Shaping a minibinder for a pentapeptide repeat protein

How does a helical binder grip a surface where greasy side chains lie among histidines, serines and charged groups? Covering the greasy parts pays, but any polar group buried along the way needs a partner to replace the water it loses. That is the problem posed by this site of strands and loops on a pentapeptide repeat-containing protein from cyanobacteria.

The target sequence: MTAEELLKRYAAGERDFSGVDLEGVDLSGADLSGANLSRANLLAADLSGANLSRVNFTYAKLSLAKFIGATLEDANVAETSVVGTSFENANLRGVSGSFGHAHGCFFHNTIGRSGEIFVGPDSIEG

The starting binder, 66 residues long: QKRKFKLTKNTKEQEKKFKKLSKELTKELVKELKKGSPESMKMAKLILDDLKDMSEFFAKVKKDNQ

A model of the two together, with the target as the first chain:
Amino acid sequence: MTAEELLKRYAAGERDFSGVDLEGVDLSGADLSGANLSRANLLAADLSGANLSRVNFTYAKLSLAKFIGATLEDANVAETSVVGTSFENANLRGVSGSFGHAHGCFFHNTIGRSGEIFVGPDSIEG
Amino acid sequence: QKRKFKLTKNTKEQEKKFKKLSKELTKELVKELKKGSPESMKMAKLILDDLKDMSEFFAKVKKDNQ
Repeated sequence: MTAEELLKRYAAGERDFSGVDLEGVDLSGADLSGANLSRANLLAADLSGANLSRVNFTYAKLSLAKFIGATLEDANVAETSVVGTSFENANLRGVSGSFGHAHGCFFHNTIGRSGEIFVGPDSIEG
Repeated sequence: QKRKFKLTKNTKEQEKKFKKLSKELTKELVKELKKGSPESMKMAKLILDDLKDMSEFFAKVKKDNQ
């Protein structure tokens, strides 16, 4: 599925995008709040600056994805794959669930699950 | 229909990062396989899936930019 097709469906009111293939797509700045992206393939996708509040990412492939400056407030990240994923300047306040496989994630000025701030560039497990 | 992946400055930096990640994930995979517990084998499958997915992605990037 292309970014254009996804955003057109979202604008038309569609919210269930479970299992869609969005590998390497540019969704920077998109408003996808409340979408169901469970089991989606978002490997290497660019979601920088996106509004992903309350998105269901359960079981999604998020490795190499960019969430730079994105908001993921109250999103569900249970059982996601996050290898080399950037959360720089992202807002993760209120996220639920734990990553399924995490390695080499980048955190810098990231708002954490409880509102804590990761200041320096770090690689952490969820 | 098929997406084309451009080789940019960011893609070159991500490929370098991928090479490092691949070495690290391979070490993790071997470690989990040696443990052999059901939990370790589940993690080993997740690691292998990540290695495969990332490797295939960069193979597509290289092919699209040759």

Every structure and every effect on binding here is a computer prediction, not a measurement. Each round makes one mutation in the reference, the best design so far, which at first is the starting binder.

1. Asp50, in the binder's second helix, hydrogen-bonds to the target's Ser63, Ser81 and His101 and rests against Val83 and His101. What would you anticipate from D50E? A predicted decline. Glutamate keeps both serine bonds but loses the one to His101, and the binder's Asp53 stops packing on the target's Lys61. The charge is unchanged, so the extra carbon probably spoils the fit.

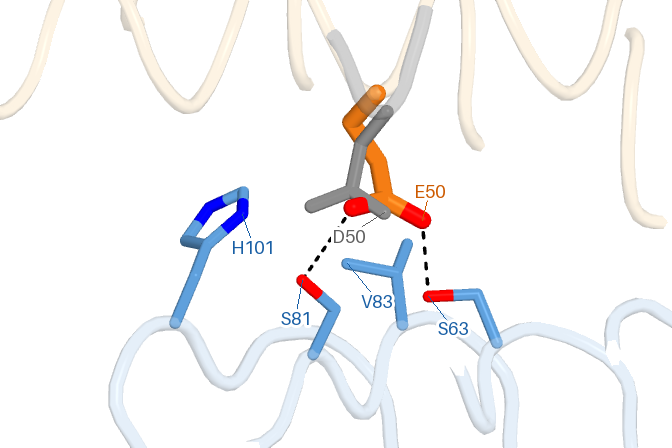
D50E beside Ser63, Ser81, Val83 and His101, with the old side chain gray, the new one orange and target residues blue. The close-ups each come from a single predicted structure, whose polar contacts are dashed; the discussion ignores those that don't recur across predictions.

2. Further along that helix, Phe58 lies against the target's Leu64. Is F58Y worth making? Not for binding, as no change is expected. Tyrosine finds no lasting contact, while the binder's Leu21 picks up the target's Gly84. The ring's contact with Leu64 seems either minor or easily offset.

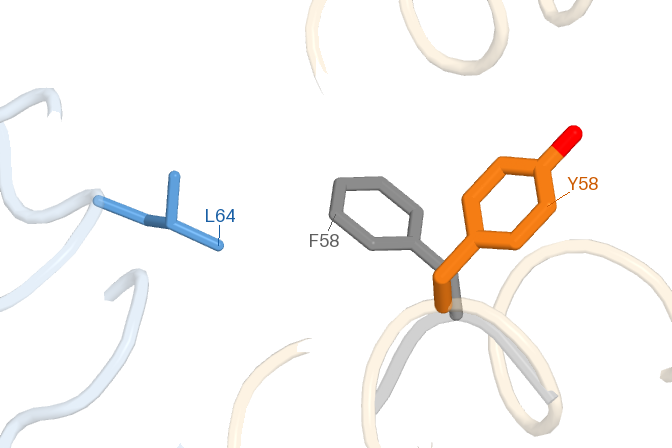
F58Y with the target's Leu64.

3. Glu28, in the binder's first helix, hydrogen-bonds to the target's His101 and His103. Should we expect E28H to improve matters? No, the prediction shows no meaningful change. The new histidine gives up both bonds and only grazes the target's Gly126. Hydrogen bonds that remain exposed to water often earn little, which may be the case here.

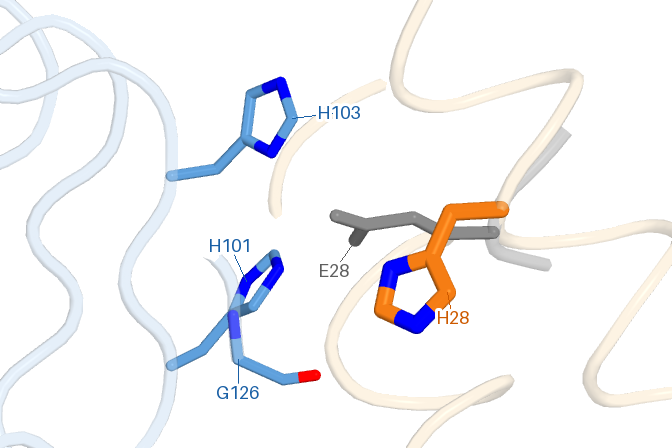
E28H with the target's His101, His103 and Gly126.

4. Asn10, early in the first helix, just brushes the target's Lys66. Can N10L be regarded as beneficial? No, it is predicted to be inconsequential. Leucine makes no persistent contact, and the binder's Phe58 slips off the target's Leu64. A greasy side chain apparently has nothing useful to cover here.

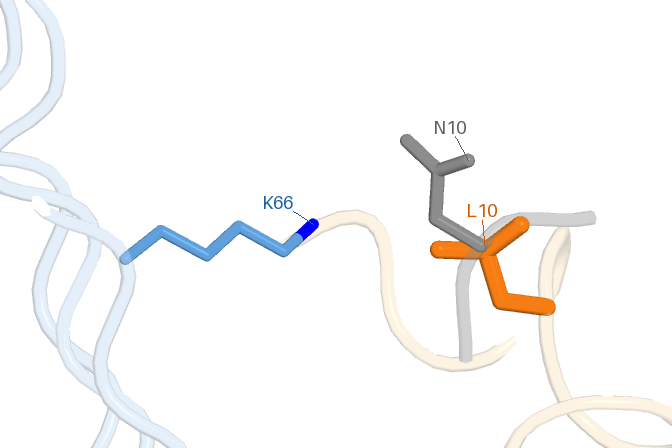
N10L with the target's Lys66.

5. Glu24, in the first helix, both hydrogen-bonds to and leans on the target's His103. Does E24I make the binder stickier? No, less sticky, by prediction. Isoleucine holds no stable contact, and the binder's Glu28 loses both its histidine bonds. Since round 3 shed those bonds without harm, the likelier cost is the loss of Glu24's own pairing with His103.

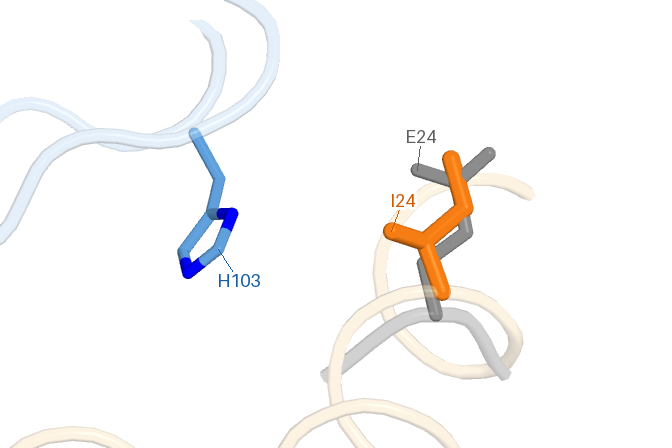
E24I with the target's His103.

6. Leu46, in the second helix, packs against the target's His101. What outcome would you expect from L46N? Essentially no change in predicted binding. Asparagine hydrogen-bonds to the backbone of the target's Gly100, and the binder's Lys42 gains a salt bridge to the target's Glu79. The new polar contacts may roughly repay the lost packing.

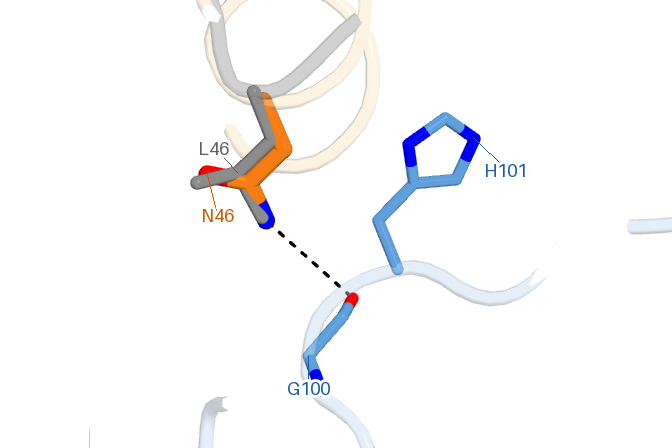
L46N with the target's Gly100 and His101.

7. Phe57, in the second helix, covers the target's Glu23, Leu43 and Ala44. Is F57H worthwhile? The modelled binding gives no reason to bother, staying about level. Histidine covers the same residues and adds a hydrogen bond to Glu23. One flat ring can apparently stand in for another, the new bond perhaps compensating for a less greasy surface.

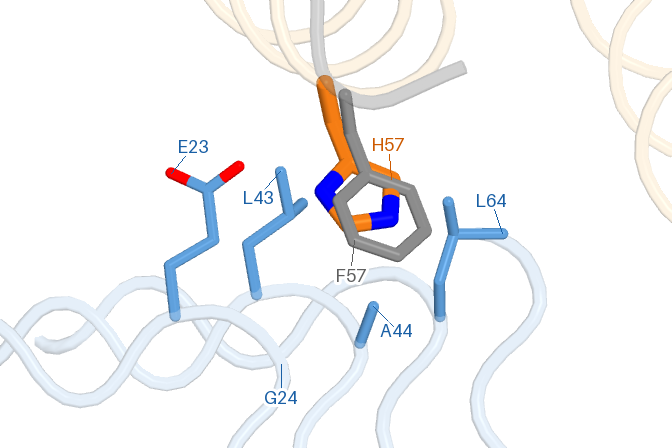
F57H with the target's Glu23, Gly24, Leu43, Ala44 and Leu64.

8. Leu21, in the first helix, sits on the target's Val83. If we introduce L21I, should the binder improve? No, expect much the same binding. Isoleucine keeps Val83 and reaches the target's His103, while the binder's Leu25 loses touch with Val83. This looks like an even redistribution of hydrophobic packing.

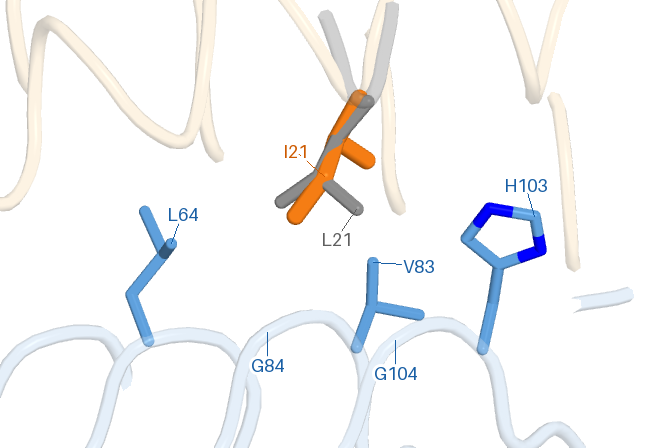
L21I with the target's Leu64, Val83, Gly84, His103 and Gly104.

9. Return to Asp50 and its bonds to the target's Ser63, Ser81 and His101. Is D50L beneficial? No, it is predicted to be severely detrimental. The binder no longer settles into any trustworthy placement, so there are no new contacts to read. Leucine is close to aspartate in size, but its side chain cannot hydrogen-bond and would presumably strand those polar groups.

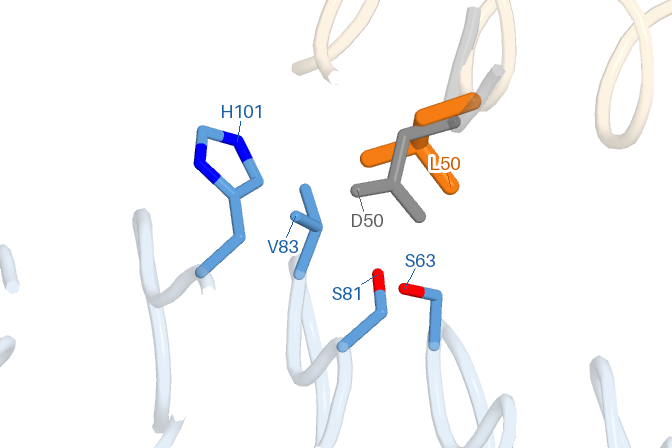
D50L with the target's Ser63, Ser81, Val83 and His101.

10. Does a larger side chain in place of Leu21, on the target's Val83, make for a stickier binder? Try L21F. No, it is computed to be about equally sticky. The ring spreads across the target's Val83, Gly84, His103 and Gly104. There seems to be room here, but touching more residues need not mean holding more tightly.

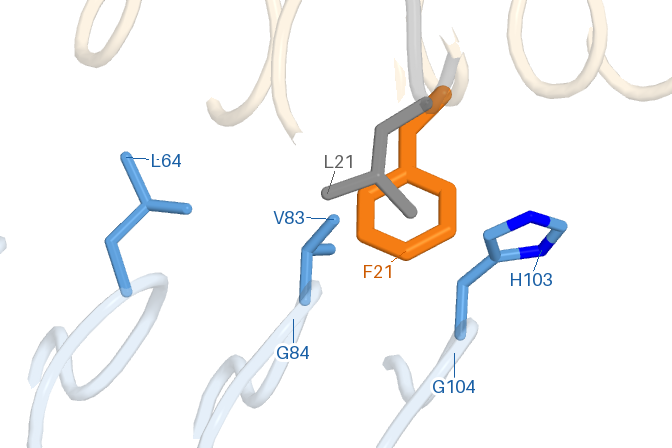
L21F with the target's Leu64, Val83, Gly84, His103 and Gly104.

11. What would you anticipate from E28L, at the glutamate that bonds to the target's His101 and His103? Practically no predicted change. Leucine rests on His103, and the binder's Leu25 comes away from the target's Val83. Two quite different replacements now suggest that Glu28's hydrogen bonds are dispensable.

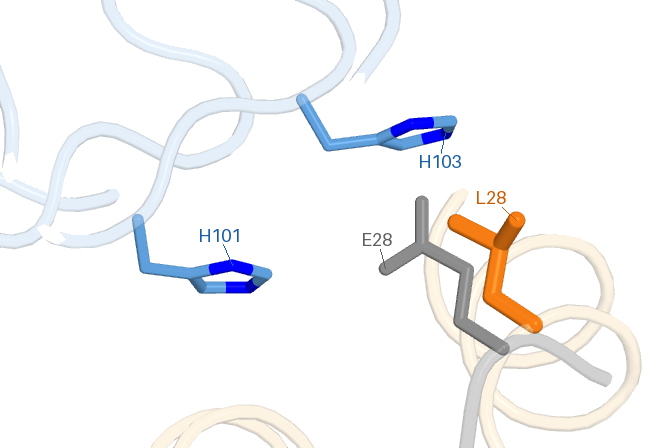
E28L with the target's His101 and His103.

12. Phe5, in the binder's opening loop, lies on the target's Gly24. Is F5L worth trying? Probably, yes: a gain in binding is predicted, and this design becomes the reference. Leucine itself only skims the target's Glu23, but the binder's Arg3 now packs on the target's Thr2, and its Lys17 on the target's Leu64 and Phe106. The benefit may be indirect, with a smaller side chain letting this end of the binder settle better.

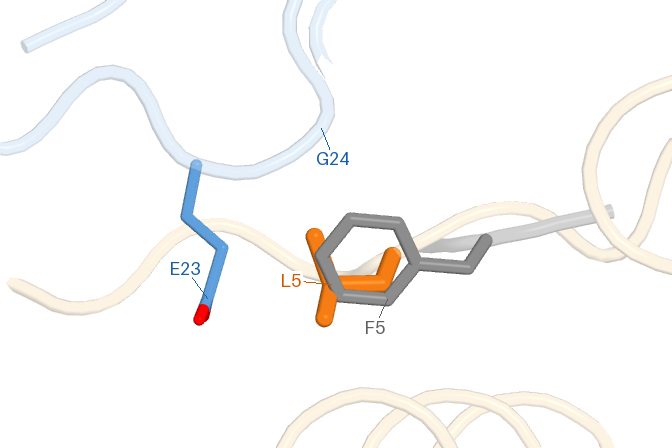
F5L with the target's Glu23 and Gly24.

13. In the new reference, Phe57 covers the target's Glu23, Gly24, Leu43 and Ala44. Should we expect an improvement from F57L? No, expect a decline. Leucine reaches only Glu23 and Leu43. Although the first helix gains some packing, the binder's Arg3 lets go of the target's Thr2 and Glu23 backbone, and its Asn10 loses a bond to the target's Lys66. Histidine was tolerated in the starting design, so a flat ring probably matters more than greasiness.

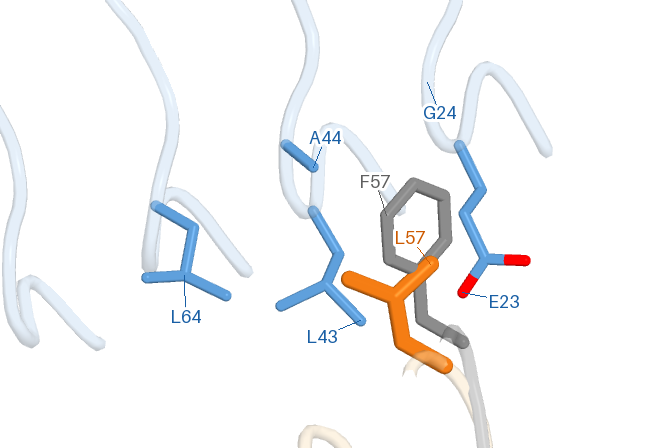
F57L with the target's Glu23, Gly24, Leu43, Ala44 and Leu64.

14. Leu21 meets the target's Val83 from the middle of the first helix. Can L21P be called beneficial? No, the predicted harm is large. No reliable bound arrangement emerges. Proline lacks the backbone hydrogen a helix needs, and since isoleucine and phenylalanine both served here, a disrupted helix is the likely cause.

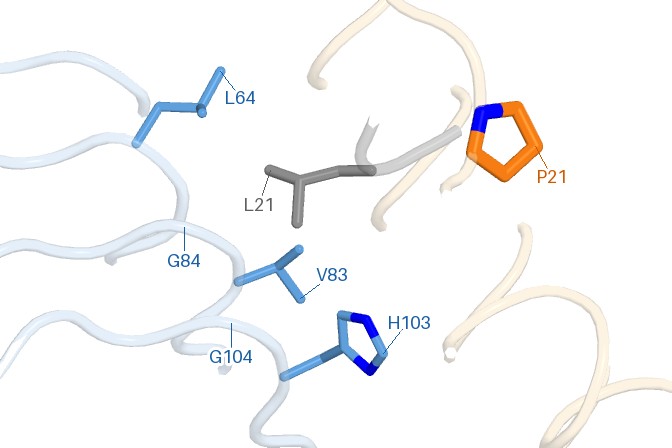
L21P laid onto the earlier design's pose, with the target's Leu64, Val83, Gly84, His103 and Gly104.

15. Arg3, in the opening loop, forms a salt bridge with the target's Asp21, bonds to the backbone of its Met1 and Glu23, and packs on its Thr2. Is the binder stickier with R3V? No, it is modelled as less sticky. Valine merely brushes the target's Val25 and Asp26, and the binder's Lys17 leaves the target's Leu64. A short, uncharged side chain presumably cannot tether the loop as arginine does.

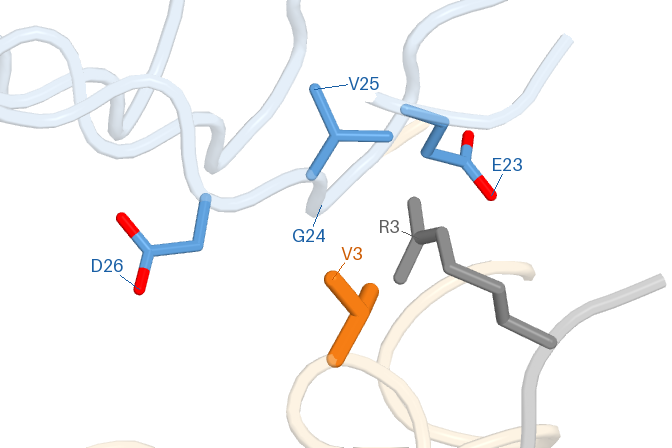
R3V with the target's Glu23, Gly24, Val25 and Asp26, the old binder laid onto the new pose.

16. Gln14, in the first helix, hydrogen-bonds to the backbone of the target's Leu64. What would you anticipate from Q14A? A predicted improvement, which makes this the reference. Alanine packs directly on Leu64, the binder's Glu13 forms a salt bridge with the target's Lys66, and its Leu5 settles on the target's Glu23. The binder's Lys17 meanwhile gives up the target's Gly84 and Phe106. A small, helix-favoring residue may let the helix seat more snugly, outweighing the lost contacts.

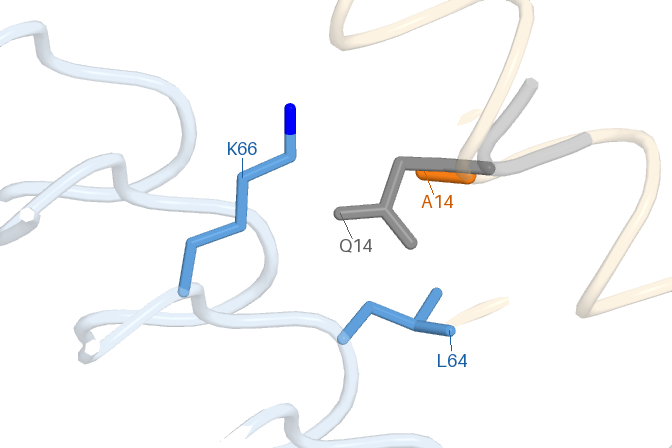
Q14A with the target's Leu64 and Lys66.

The best design overall carries F5L+Q14A. It is predicted to bind far better than the start, with a confidently modelled interface.

Its sequence: QKRKLKLTKNTKEAEKKFKKLSKELTKELVKELKKGSPESMKMAKLILDDLKDMSEFFAKVKKDNQ

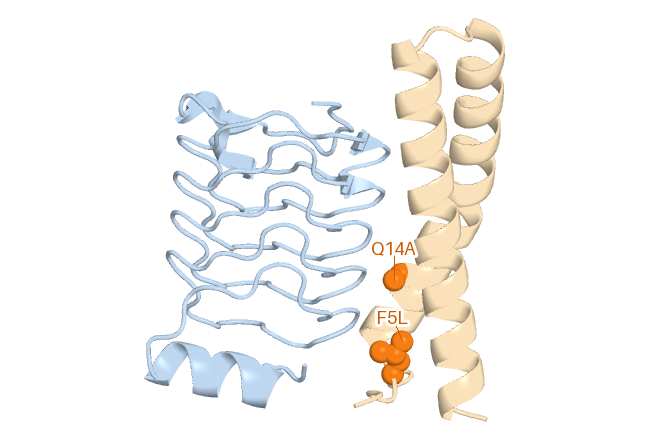
The final complex, with the target pale blue, the binder pale orange and the side chains changed by F5L+Q14A as orange spheres.

So what does this target want? The predictions favor aspartate at binder position 50, facing the target's Ser63, Ser81 and His101, and glutamate at 24, facing its His103. They favor a flat ring at 57, over the target's Glu23, Leu43 and Ala44, and arginine at 3, by the Glu23 backbone. Position 21 accepts several hydrophobic shapes on the target's Val83, where the binder's untested Leu25 and Met54 also pack. Smaller side chains are preferred at 5 and 14, leucine and alanine respectively, while 10, 28, 46 and 58 tolerate the replacements tried. The predictions warn against lengthening Asp50, trading Arg3, Glu24 or Phe57 for aliphatic residues and, above all, putting leucine at 50 or proline in the helix at 21.